Q: The target is a bacterial cyclophilin-like domain-containing protein.

Target sequence: MIRWILAALSFMLATGLAACADDTPLPETETPVQPGNEGDNSDEESPMNRNIAIEINGTSFSATLTENEAARVFASMLPLTIQMSELNGNEKYYYLDNDLPTDSYRPGTIQTGDLMLYGSSCVVLFYETFSSGYNYTRLGRIDNPEGLADVVGTGAVTVRFAAQY

Starting minibinder: QRQRREEIIQQLEQLLQQVRQMLYIMDKNYEEQAEFFEENLEEFPNEEFEEEEEEYLENMSEIIRHLKEMRKIIKKMIKALKSQ

Here is the predicted structure of the unmutated complex.
Amino acid sequence: MIRWILAALSFMLATGLAACADDTPLPETETPVQPGNEGDNSDEESPMNRNIAIEINGTSFSATLTENEAARVFASMLPLTIQMSELNGNEKYYYLDNDLPTDSYRPGTIQTGDLMLYGSSCVVLFYETFSSGYNYTRLGRIDNPEGLADVVGTGAVTVRFAAQY
Amino acid sequence: QRQRREEIIQQLEQLLQQVRQMLYIMDKNYEEQAEFFEENLEEFPNEEFEEEEEEYLENMSEIIRHLKEMRKIIKKMIKALKSQ
């Protein structure tokens, strides 16, 4: 049984497309979003500017960064312009050159406008709401993501992240 | 000559995009497979099964490592060609 399953999964890896796994509409139940530690006692550190703009194809979205170490390091990289790749009609992703600190959790449900870190270096902008079994570190979220899916389009897209004043 | 260099850059950028996609999918597949193996060990503890599962995950990790190296090399090639 297990060798049979391994053989099937190896075949799926060879195709490269089958593993875009859990687009199932969500049951939404009791799986709360688990943010990182609140506060982290960073009141002793300089406050970071949590307000950013995410600029895509001439449209600017306001977003709010999470108060965690990953988001603080991400904020220090701004302004950042990257060409994000597409997967599954759900998300755009980009592998940074350097790792960020992580605090991974399983959101259960991804929300449109979520900005996440997958692994230690992959920035992900989600533009659909769906059930997910993967683990992420939260970086932030778009405050009002209305229209985001139309703006990002179906392919690779250039995205600029900048501090908002 | 310039046109040929630009065609090579375009081909490398397409390849880079494919490698990034493969890497993202493989990273997620690794996480799914690791969780699947952990769940099956809880249901059916077996040392032979555990060794086979660890070898499979190690092989996936090696593929991921190679994809990361390919990405690095392709990015360097593109940078070098654009600086000409």
């Amino acid at each position: 049984m297990i060798r049979w399953i391994l053989a099937a999964l190896s075949f799926m890896l060879a195709t490269g497309l089958a593993a875009c796994a859990d687009d199932t509409p969500l049951p939404e139940t009791e799986t709360p979003v688990q943010p990182g530690n609140e506060g982290d006692n960073s009141d002793e550190e300089s406050p970071m500017n949590r307000n950013i703009a995410i600029e895509i194809n001439g449209t600017s979205f306001s977003a709010t960064l999470t108060e965690n170490e990953a988001a603080r390091v991400f904020a220090s990289m701004l302004p950042l312009t990257i060409q994000m790749s597409e997967l599954n009609g759900n998300e755009k992703y980009y592998y940074l050159d350097n790792d960020l600190p992580t605090d991974s959790y399983r959101p259960g449900t991804i929300q449109t406008g979520d900005l996440m870190l997958y692994g230690s270096s992959c920035v992900v902008l989600f533009y659909e709401t769906f059930s997910s079994g993967y683990n992420y570190t939260r970086l932030g979220r778009i405050d009002n993501p209305e229209g985001l899916a139309d703006v990002v389009g179906t392919g690779a897209v250039t995205v600029r992240f900048a501090a908002q004043y | 000559q310039r046109q040929r260099r630009e065609e090579i850059i375009q081909q490398l950028e397409q390849l880079l995009q494919q490698v990034r996609q493969m890497l993202y999918i493989m990273d997620k597949n690794y996480e799914e497979q690791a969780e699947f193996f952990e769940e099956n060990l809880e249901e059916f503890p077996n040392e032979e099964f555990e060794e086979e599962e660890e070898e499979y995950l190690e092989n996936m990790s090696e593929i991921i490592r190679h994809l990361k190296e390919m990405r690095k090399i392709i990015k360097k090639m593109i940078k070098a060609l654009k600086s000409q």

A: All structures and outcomes here come from computation, not from experiment.

Q: The first candidate is Asp27Ser + Glu35Asn + Glu52Gln. In the binder's first helix, Asp27 hydrogen-bonds to target Tyr95 and Tyr118, and Glu35 forms a salt bridge with target Arg106. Glu52, in the second helix, has no lasting contact. What happens?

A: Predicted binding is improved, and this becomes the working design. The binder sits differently: Ser27 keeps only the backbone bond to target Tyr118, and Asn35 bonds to the backbone of target Gly133. The new placement may fit better, but no single change can be credited.

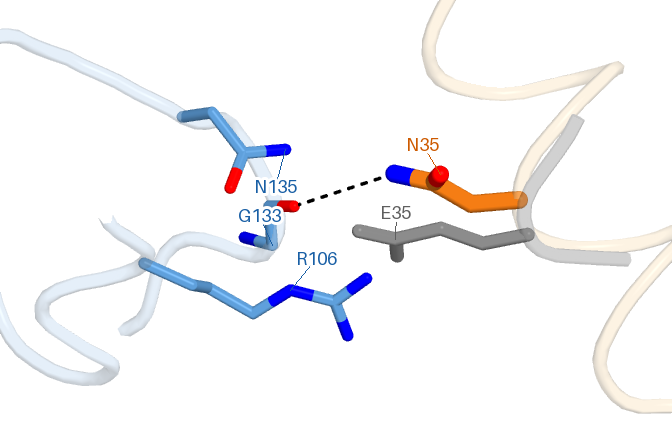
Glu35Asn is shown with the old side chain gray, the new one orange, and target Arg106, Gly133 and Asn135 blue. Throughout, dashed lines are the polar contacts of just the one model drawn; the text counts only contacts that most of the models share.

Q: What about Glu39Leu + Glu43Met, in the first helix? Glu39 now pairs with target Arg106, while Glu43 has no partner.

A: The pair is predicted to be neutral and is not kept. Neither new residue holds the target, suggesting that the salt bridge is dispensable.

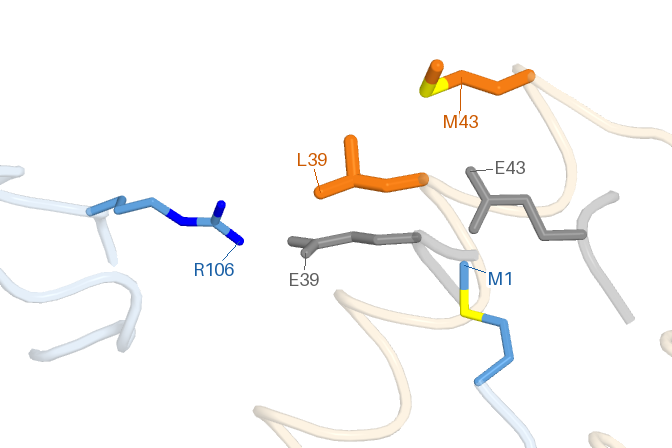
Glu39Leu + Glu43Met is shown with target Met1 and Arg106.

Q: And Phe37Val + Glu53Ile? Phe37 makes no regular contact, and Glu53, in the second helix, rests against target Trp4.

A: Predicted binding is essentially unchanged, so the working design stays. Ile53 gives up the Trp4 contact, which apparently matters little.

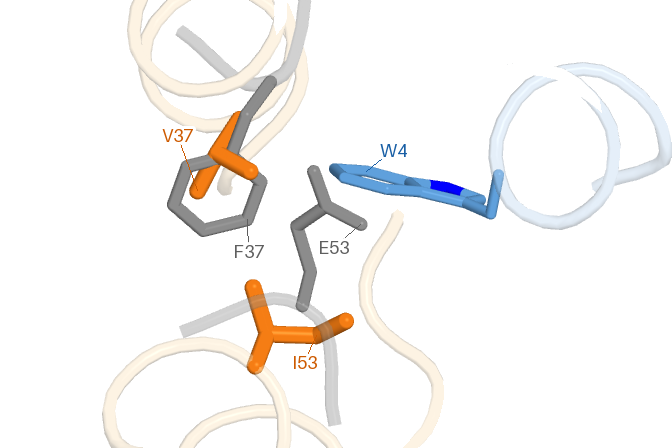
Phe37Val + Glu53Ile appears with target Trp4.

Q: How does Ile25Gly + Phe37Arg fare? Of these first-helix residues, only Ile25 engages the target, at Leu87.

A: It is predicted to weaken binding and is dropped. The Leu87 contact disappears, as does the bridge from binder Glu39 to target Arg106. Glycine probably costs both hydrophobic packing and helix stability, though Arg37 may contribute.

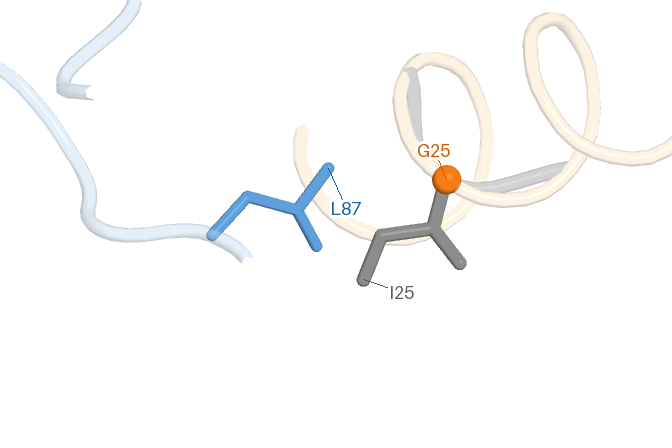
Ile25Gly is shown by target Leu87, with the old binder overlaid on the new pose.

Q: Next is Tyr24Phe + Glu43Phe. Glu43 is free of the target, while first-helix Tyr24 nestles among target Leu87, Glu91, Tyr93, Tyr95, Tyr118, Cys122 and Val124, hydrogen-bonding to Glu91. What follows?

A: This is predicted to destabilize the complex greatly, and no reliable bound arrangement emerges. Phenylalanine keeps the ring but lacks the hydroxyl, so losing the Glu91 bond is a plausible cause, although Phe43 cannot be excluded.

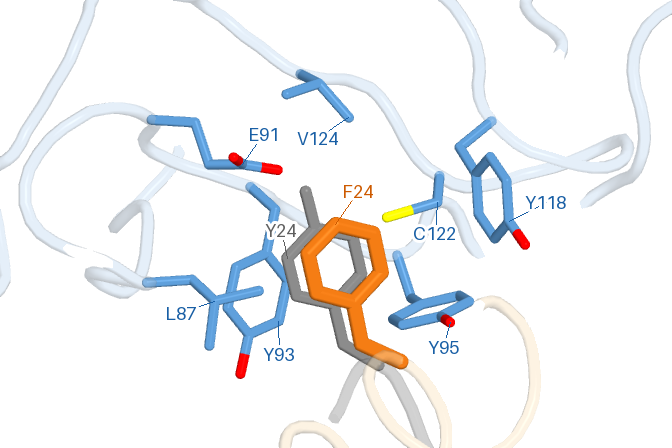
Tyr24Phe is shown among target residues including Glu91, Tyr93 and Tyr118.

Q: What of Tyr24Ser + Glu31Arg + Glu53Gln? Tyr24 and Glu53 start as before. Glu31, in the first helix, hydrogen-bonds to target Tyr118 and Asn135 and lies against Tyr134.

A: Predicted binding is sharply reduced, and the binder cannot be placed with confidence. Serine is probably too short to fill the tyrosine's site, and arginine cannot accept hydrogen bonds as glutamate does. Their effects are not separable here.

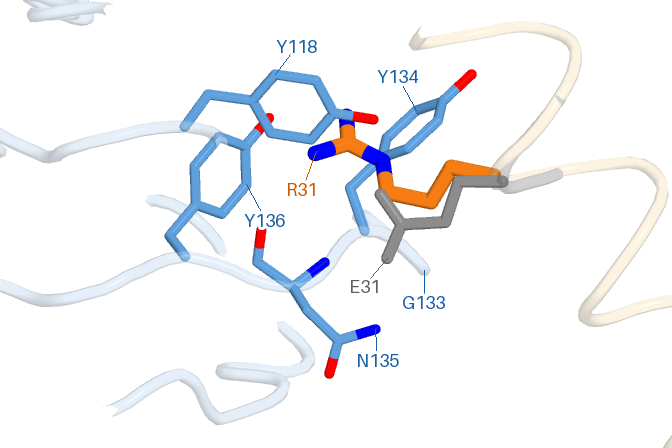
Glu31Arg is overlaid on the earlier pose near target Tyr118, Tyr134 and Asn135.

Q: And Tyr24Asp + Glu53Arg, replacing the same tyrosine and the glutamate beside target Trp4?

A: It is predicted to be strongly deleterious, again without a trustworthy structure. Aspartate removes the ring and would bring a negative charge toward target Glu91, likely a poor match.

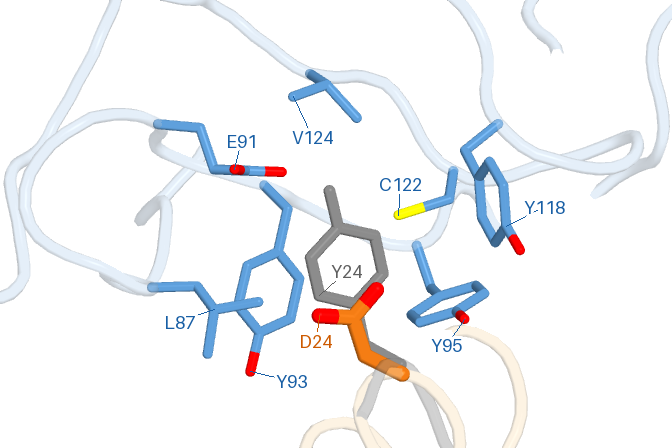
Tyr24Asp is overlaid on the earlier pose near target Leu87, Glu91 and Tyr95.

Q: Tyr30Thr + Gln33Phe + Ser61Phe spans both helices, at positions with no persistent target contact. What is the result?

A: The candidate is predicted to weaken binding and is set aside. The binder adopts another placement, yet none of the new residues engages the target, so the contacts do not explain the loss.

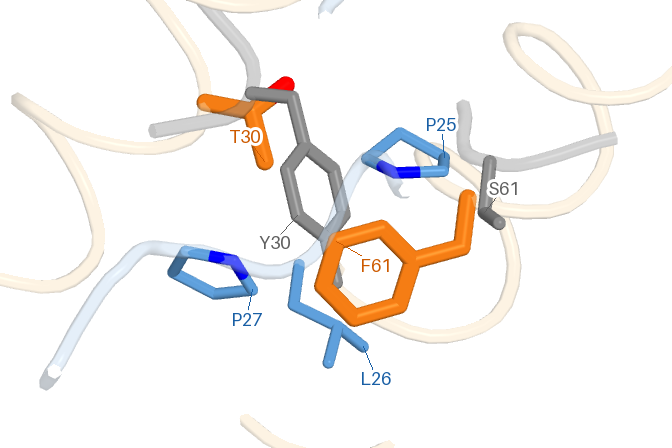
Tyr30Thr + Ser61Phe appears with target Pro25, Leu26 and Pro27.

Q: How about Tyr24Phe + Glu53Arg, at the residues that meet target Glu91 and Trp4, respectively?

A: Predicted binding is greatly reduced, leaving no dependable pose. Phenylalanine has now fared badly with different companions, which points to the tyrosine hydroxyl without strictly isolating it. The working design keeps Tyr24.

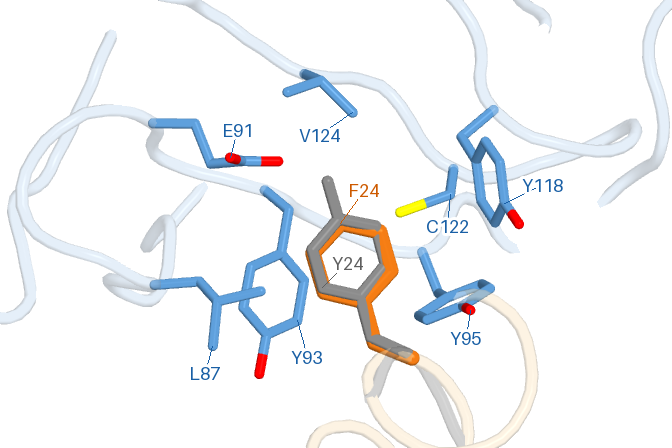
Tyr24Phe is overlaid on the earlier pose among target Glu91, Tyr93 and Tyr118.

Q: Arg71Met + Lys75Arg changes the second helix. Arg71 only grazes target Tyr95 and Ser121, and Lys75 forms a salt bridge with target Asp97. What happens?

A: The pair is predicted to strengthen binding greatly and joins the working design. Met71 packs against target Tyr95. Arg75 keeps the bridge, lies along Asp97 and bonds to the backbone of target Tyr95 and Leu96. Binder Arg20 also gains target Tyr94, while Asn35 releases target Gly133. Methionine probably suits the aromatic surface, and arginine offers more hydrogen-bond donors than lysine, but the credit is shared.

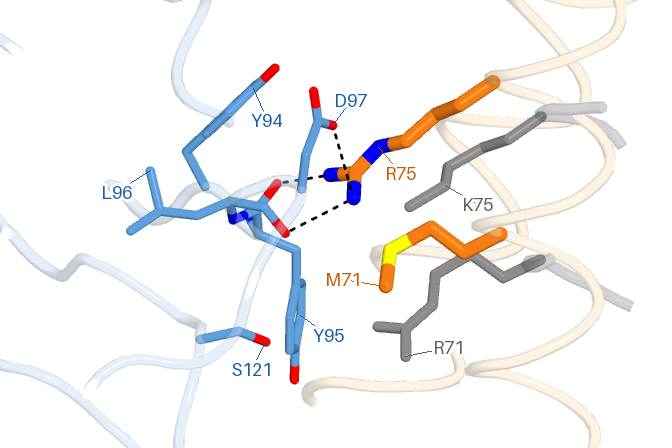
Arg71Met + Lys75Arg is shown with target Tyr94, Tyr95, Leu96, Asp97 and Ser121.

Q: What about Arg20Met + Gln21Tyr, in the first helix? Arg20 lies against target Tyr94 and Tyr95, hydrogen-bonding to the former, and Gln21 brushes target Tyr93.

A: This is predicted to be beneficial and is carried forward. Met20 retains contact with both target tyrosines, and Tyr21 covers target Leu87. Binder Arg75 gains target Tyr94 but loses its Leu96 bond and Asp97 packing, and binder Tyr24 loses a backbone bond to target Tyr95. Added nonpolar packing may outweigh those losses.

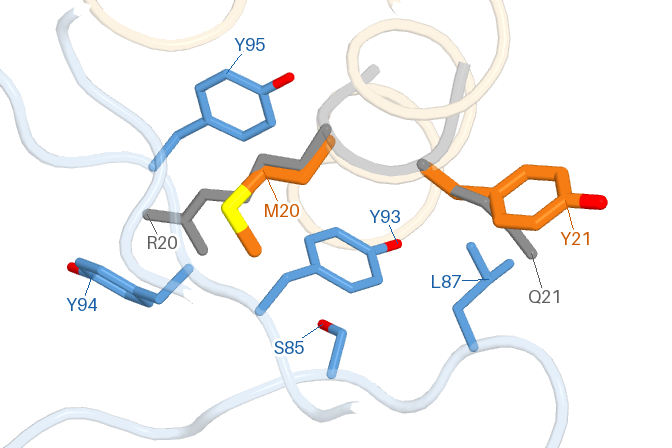
Arg20Met + Gln21Tyr appears with target Ser85, Leu87, Tyr93, Tyr94 and Tyr95.

Q: And Gln33Ala + Glu39Asp? Neither first-helix residue has a steady partner in the current working design.

A: Predicted binding is about the same, so neither is adopted. The binder sits differently, but both positions remain unengaged.

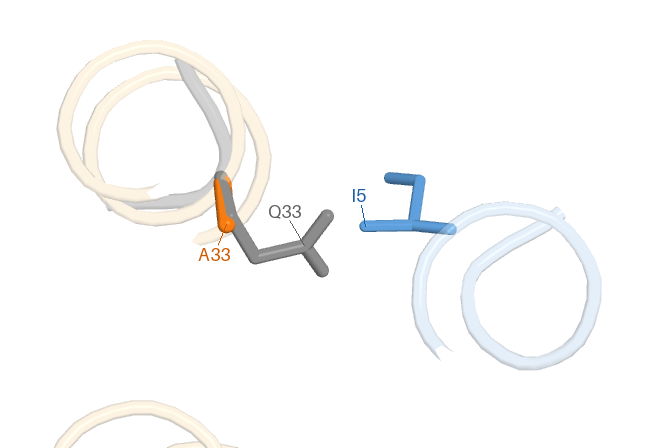
Gln33Ala is shown with target Ile5, the old binder overlaid on the new pose.

Q: What does Asn29Ala + Glu39Asp do? Asn29, in the same helix, also lacks a partner.

A: It is predicted to be neutral and is left out. Neither replacement finds the target, and binder Arg75 stops packing against target Tyr94 at no evident cost.

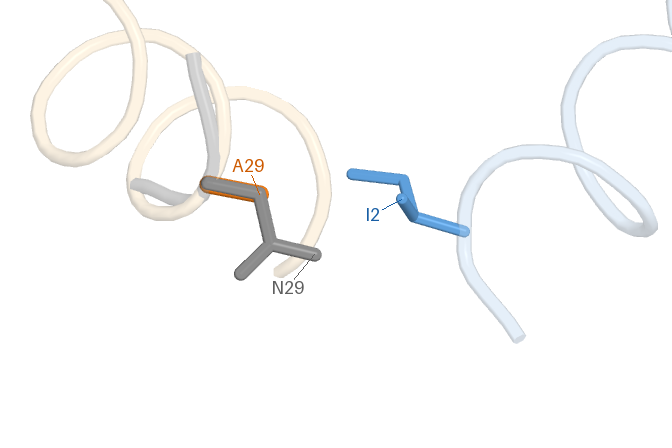
Asn29Ala is shown with target Ile2, the old binder overlaid on the new pose.

Q: Consider Tyr24Arg + Glu31Asp + Gln33Leu. Tyr24 occupies its site around target Glu91, Glu31 holds target Tyr118, Tyr134 and Asn135, and Gln33 is free. How does it compare?

A: It is predicted to destabilize the complex and is not kept. Arg24 forms a salt bridge with target Glu91 and retains much of the packing, but misses Cys122 and Val124. Asp31 keeps only target Tyr134, and Leu33 skims target Ala8. Binder Ile25 loses target Leu87, and binder Lys28 loses its bonds to target Glu91 and Tyr136. Arginine may partly substitute for tyrosine by reaching Glu91, though the working design also differs from the one used for earlier Tyr24 changes.

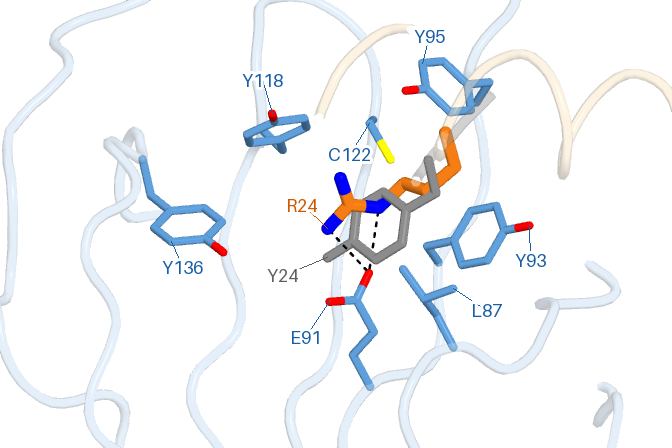
Tyr24Arg is shown among target residues including Leu87, Glu91, Tyr118 and Tyr136.

Q: What about Phe36Leu + Glu53Ile + Ser61Ala? None of these helix positions now contacts the target consistently.

A: The working design stays, as predicted binding is effectively unchanged. Binder Tyr24 and Lys28 gain backbone bonds to target Tyr95 and Tyr118, respectively, without apparent benefit.

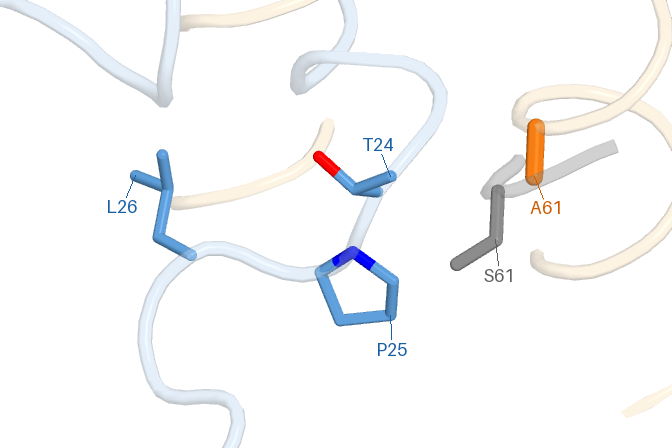
Ser61Ala appears with target Thr24, Pro25 and Leu26.

Q: And Glu31Asp + Glu39Asp? Glu31 bonds to target Tyr118 and Asn135 and rests on Tyr134, while Glu39 is unengaged.

A: Predicted binding is reduced, and the pair is dropped. Asp31 keeps the Tyr118 bond but loses Asn135 and Tyr134. Because Glu39Asp also occurs in neutral candidates, the likely cause is aspartate's shorter reach at position 31.

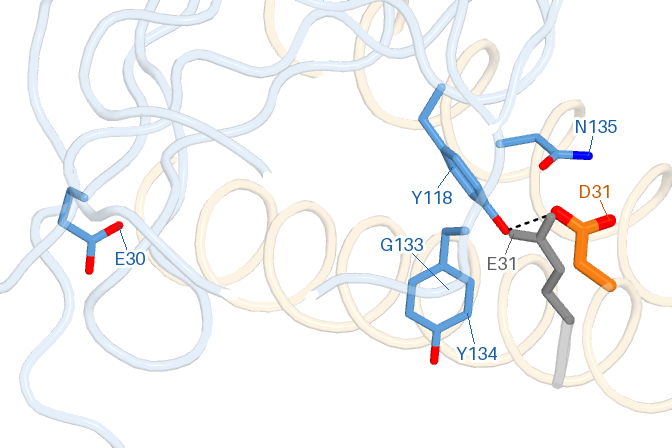
Glu31Asp is shown with target residues including Tyr118, Tyr134 and Asn135.

Q: How does Glu32Ala + Asn46Asp fare? First-helix Glu32 touches and hydrogen-bonds to target Tyr134, and Asn46, in the binder's loop, has no partner.

A: It is predicted to be neutral and is not adopted. Ala32 meets target Pro25 and Leu26 instead, and binder Met20 and Arg75 stop packing against target Tyr94. The Tyr134 bond seems dispensable, unless the new contacts compensate.

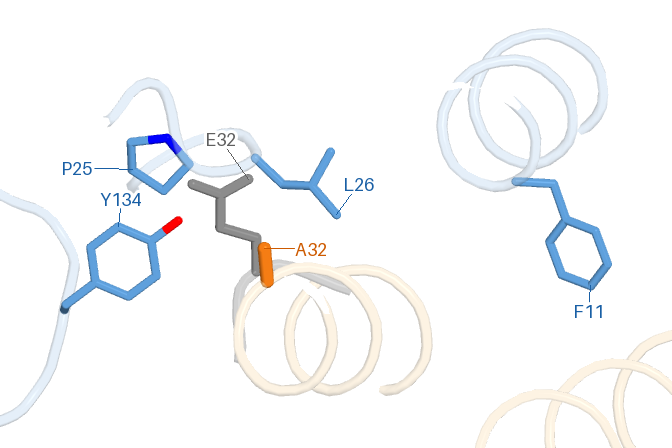
Glu32Ala appears with target Phe11, Pro25, Leu26 and Tyr134.

Q: What of Phe36Leu + Glu39Asp, at first-helix positions without lasting contacts?

A: Predicted binding is again about unchanged, probably because both remain outside the interface. The working design stands.

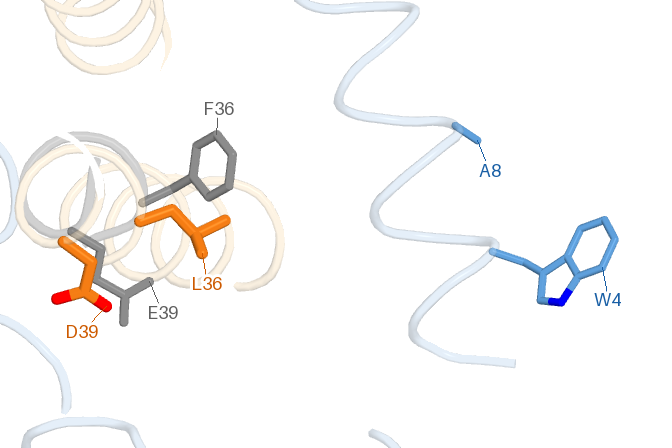
Phe36Leu + Glu39Asp is shown with target Trp4 and Ala8.

Q: Which design is best overall?

A: The one carrying Arg20Met + Gln21Tyr + Asp27Ser + Glu35Asn + Glu52Gln + Arg71Met + Lys75Arg. It is predicted to bind far better than the start, with a confidently modelled interface.

Its sequence: QRQRREEIIQQLEQLLQQVMYMLYIMSKNYEEQANFFEENLEEFPNEEFEEQEEEYLENMSEIIRHLKEMMKIIRKMIKALKSQ

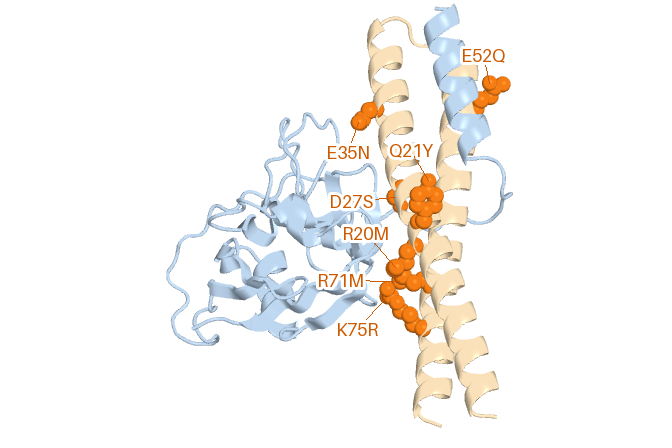
The final complex has the target pale blue, the binder pale orange, and side chains that differ from the start as orange spheres.

Q: What does this target want from a binder?

A: The predictions favor tyrosine at binder position 24, with its ring against the target's strands and its hydroxyl reaching Glu91. They favor glutamate at 31, long enough to span target Tyr118, Tyr134 and Asn135.

Around these, they favor hydrophobic or aromatic side chains: Tyr21 and Ile25 over target Leu87, Met20 against target Tyr94 and Tyr95, and Met71 against Tyr95. Arginine at 75 reaches both target Asp97 and the nearby backbone. These preferences come from grouped changes, so individual shares are uncertain. Binder Gln17, Leu23 and Lys28 also make contacts, but no candidate varies them.

The predictions argue against replacing Tyr24, even with phenylalanine, shortening Glu31 or putting glycine at 25. Changes confined to positions outside the interface are mostly predicted to be neutral, but can reduce predicted binding too.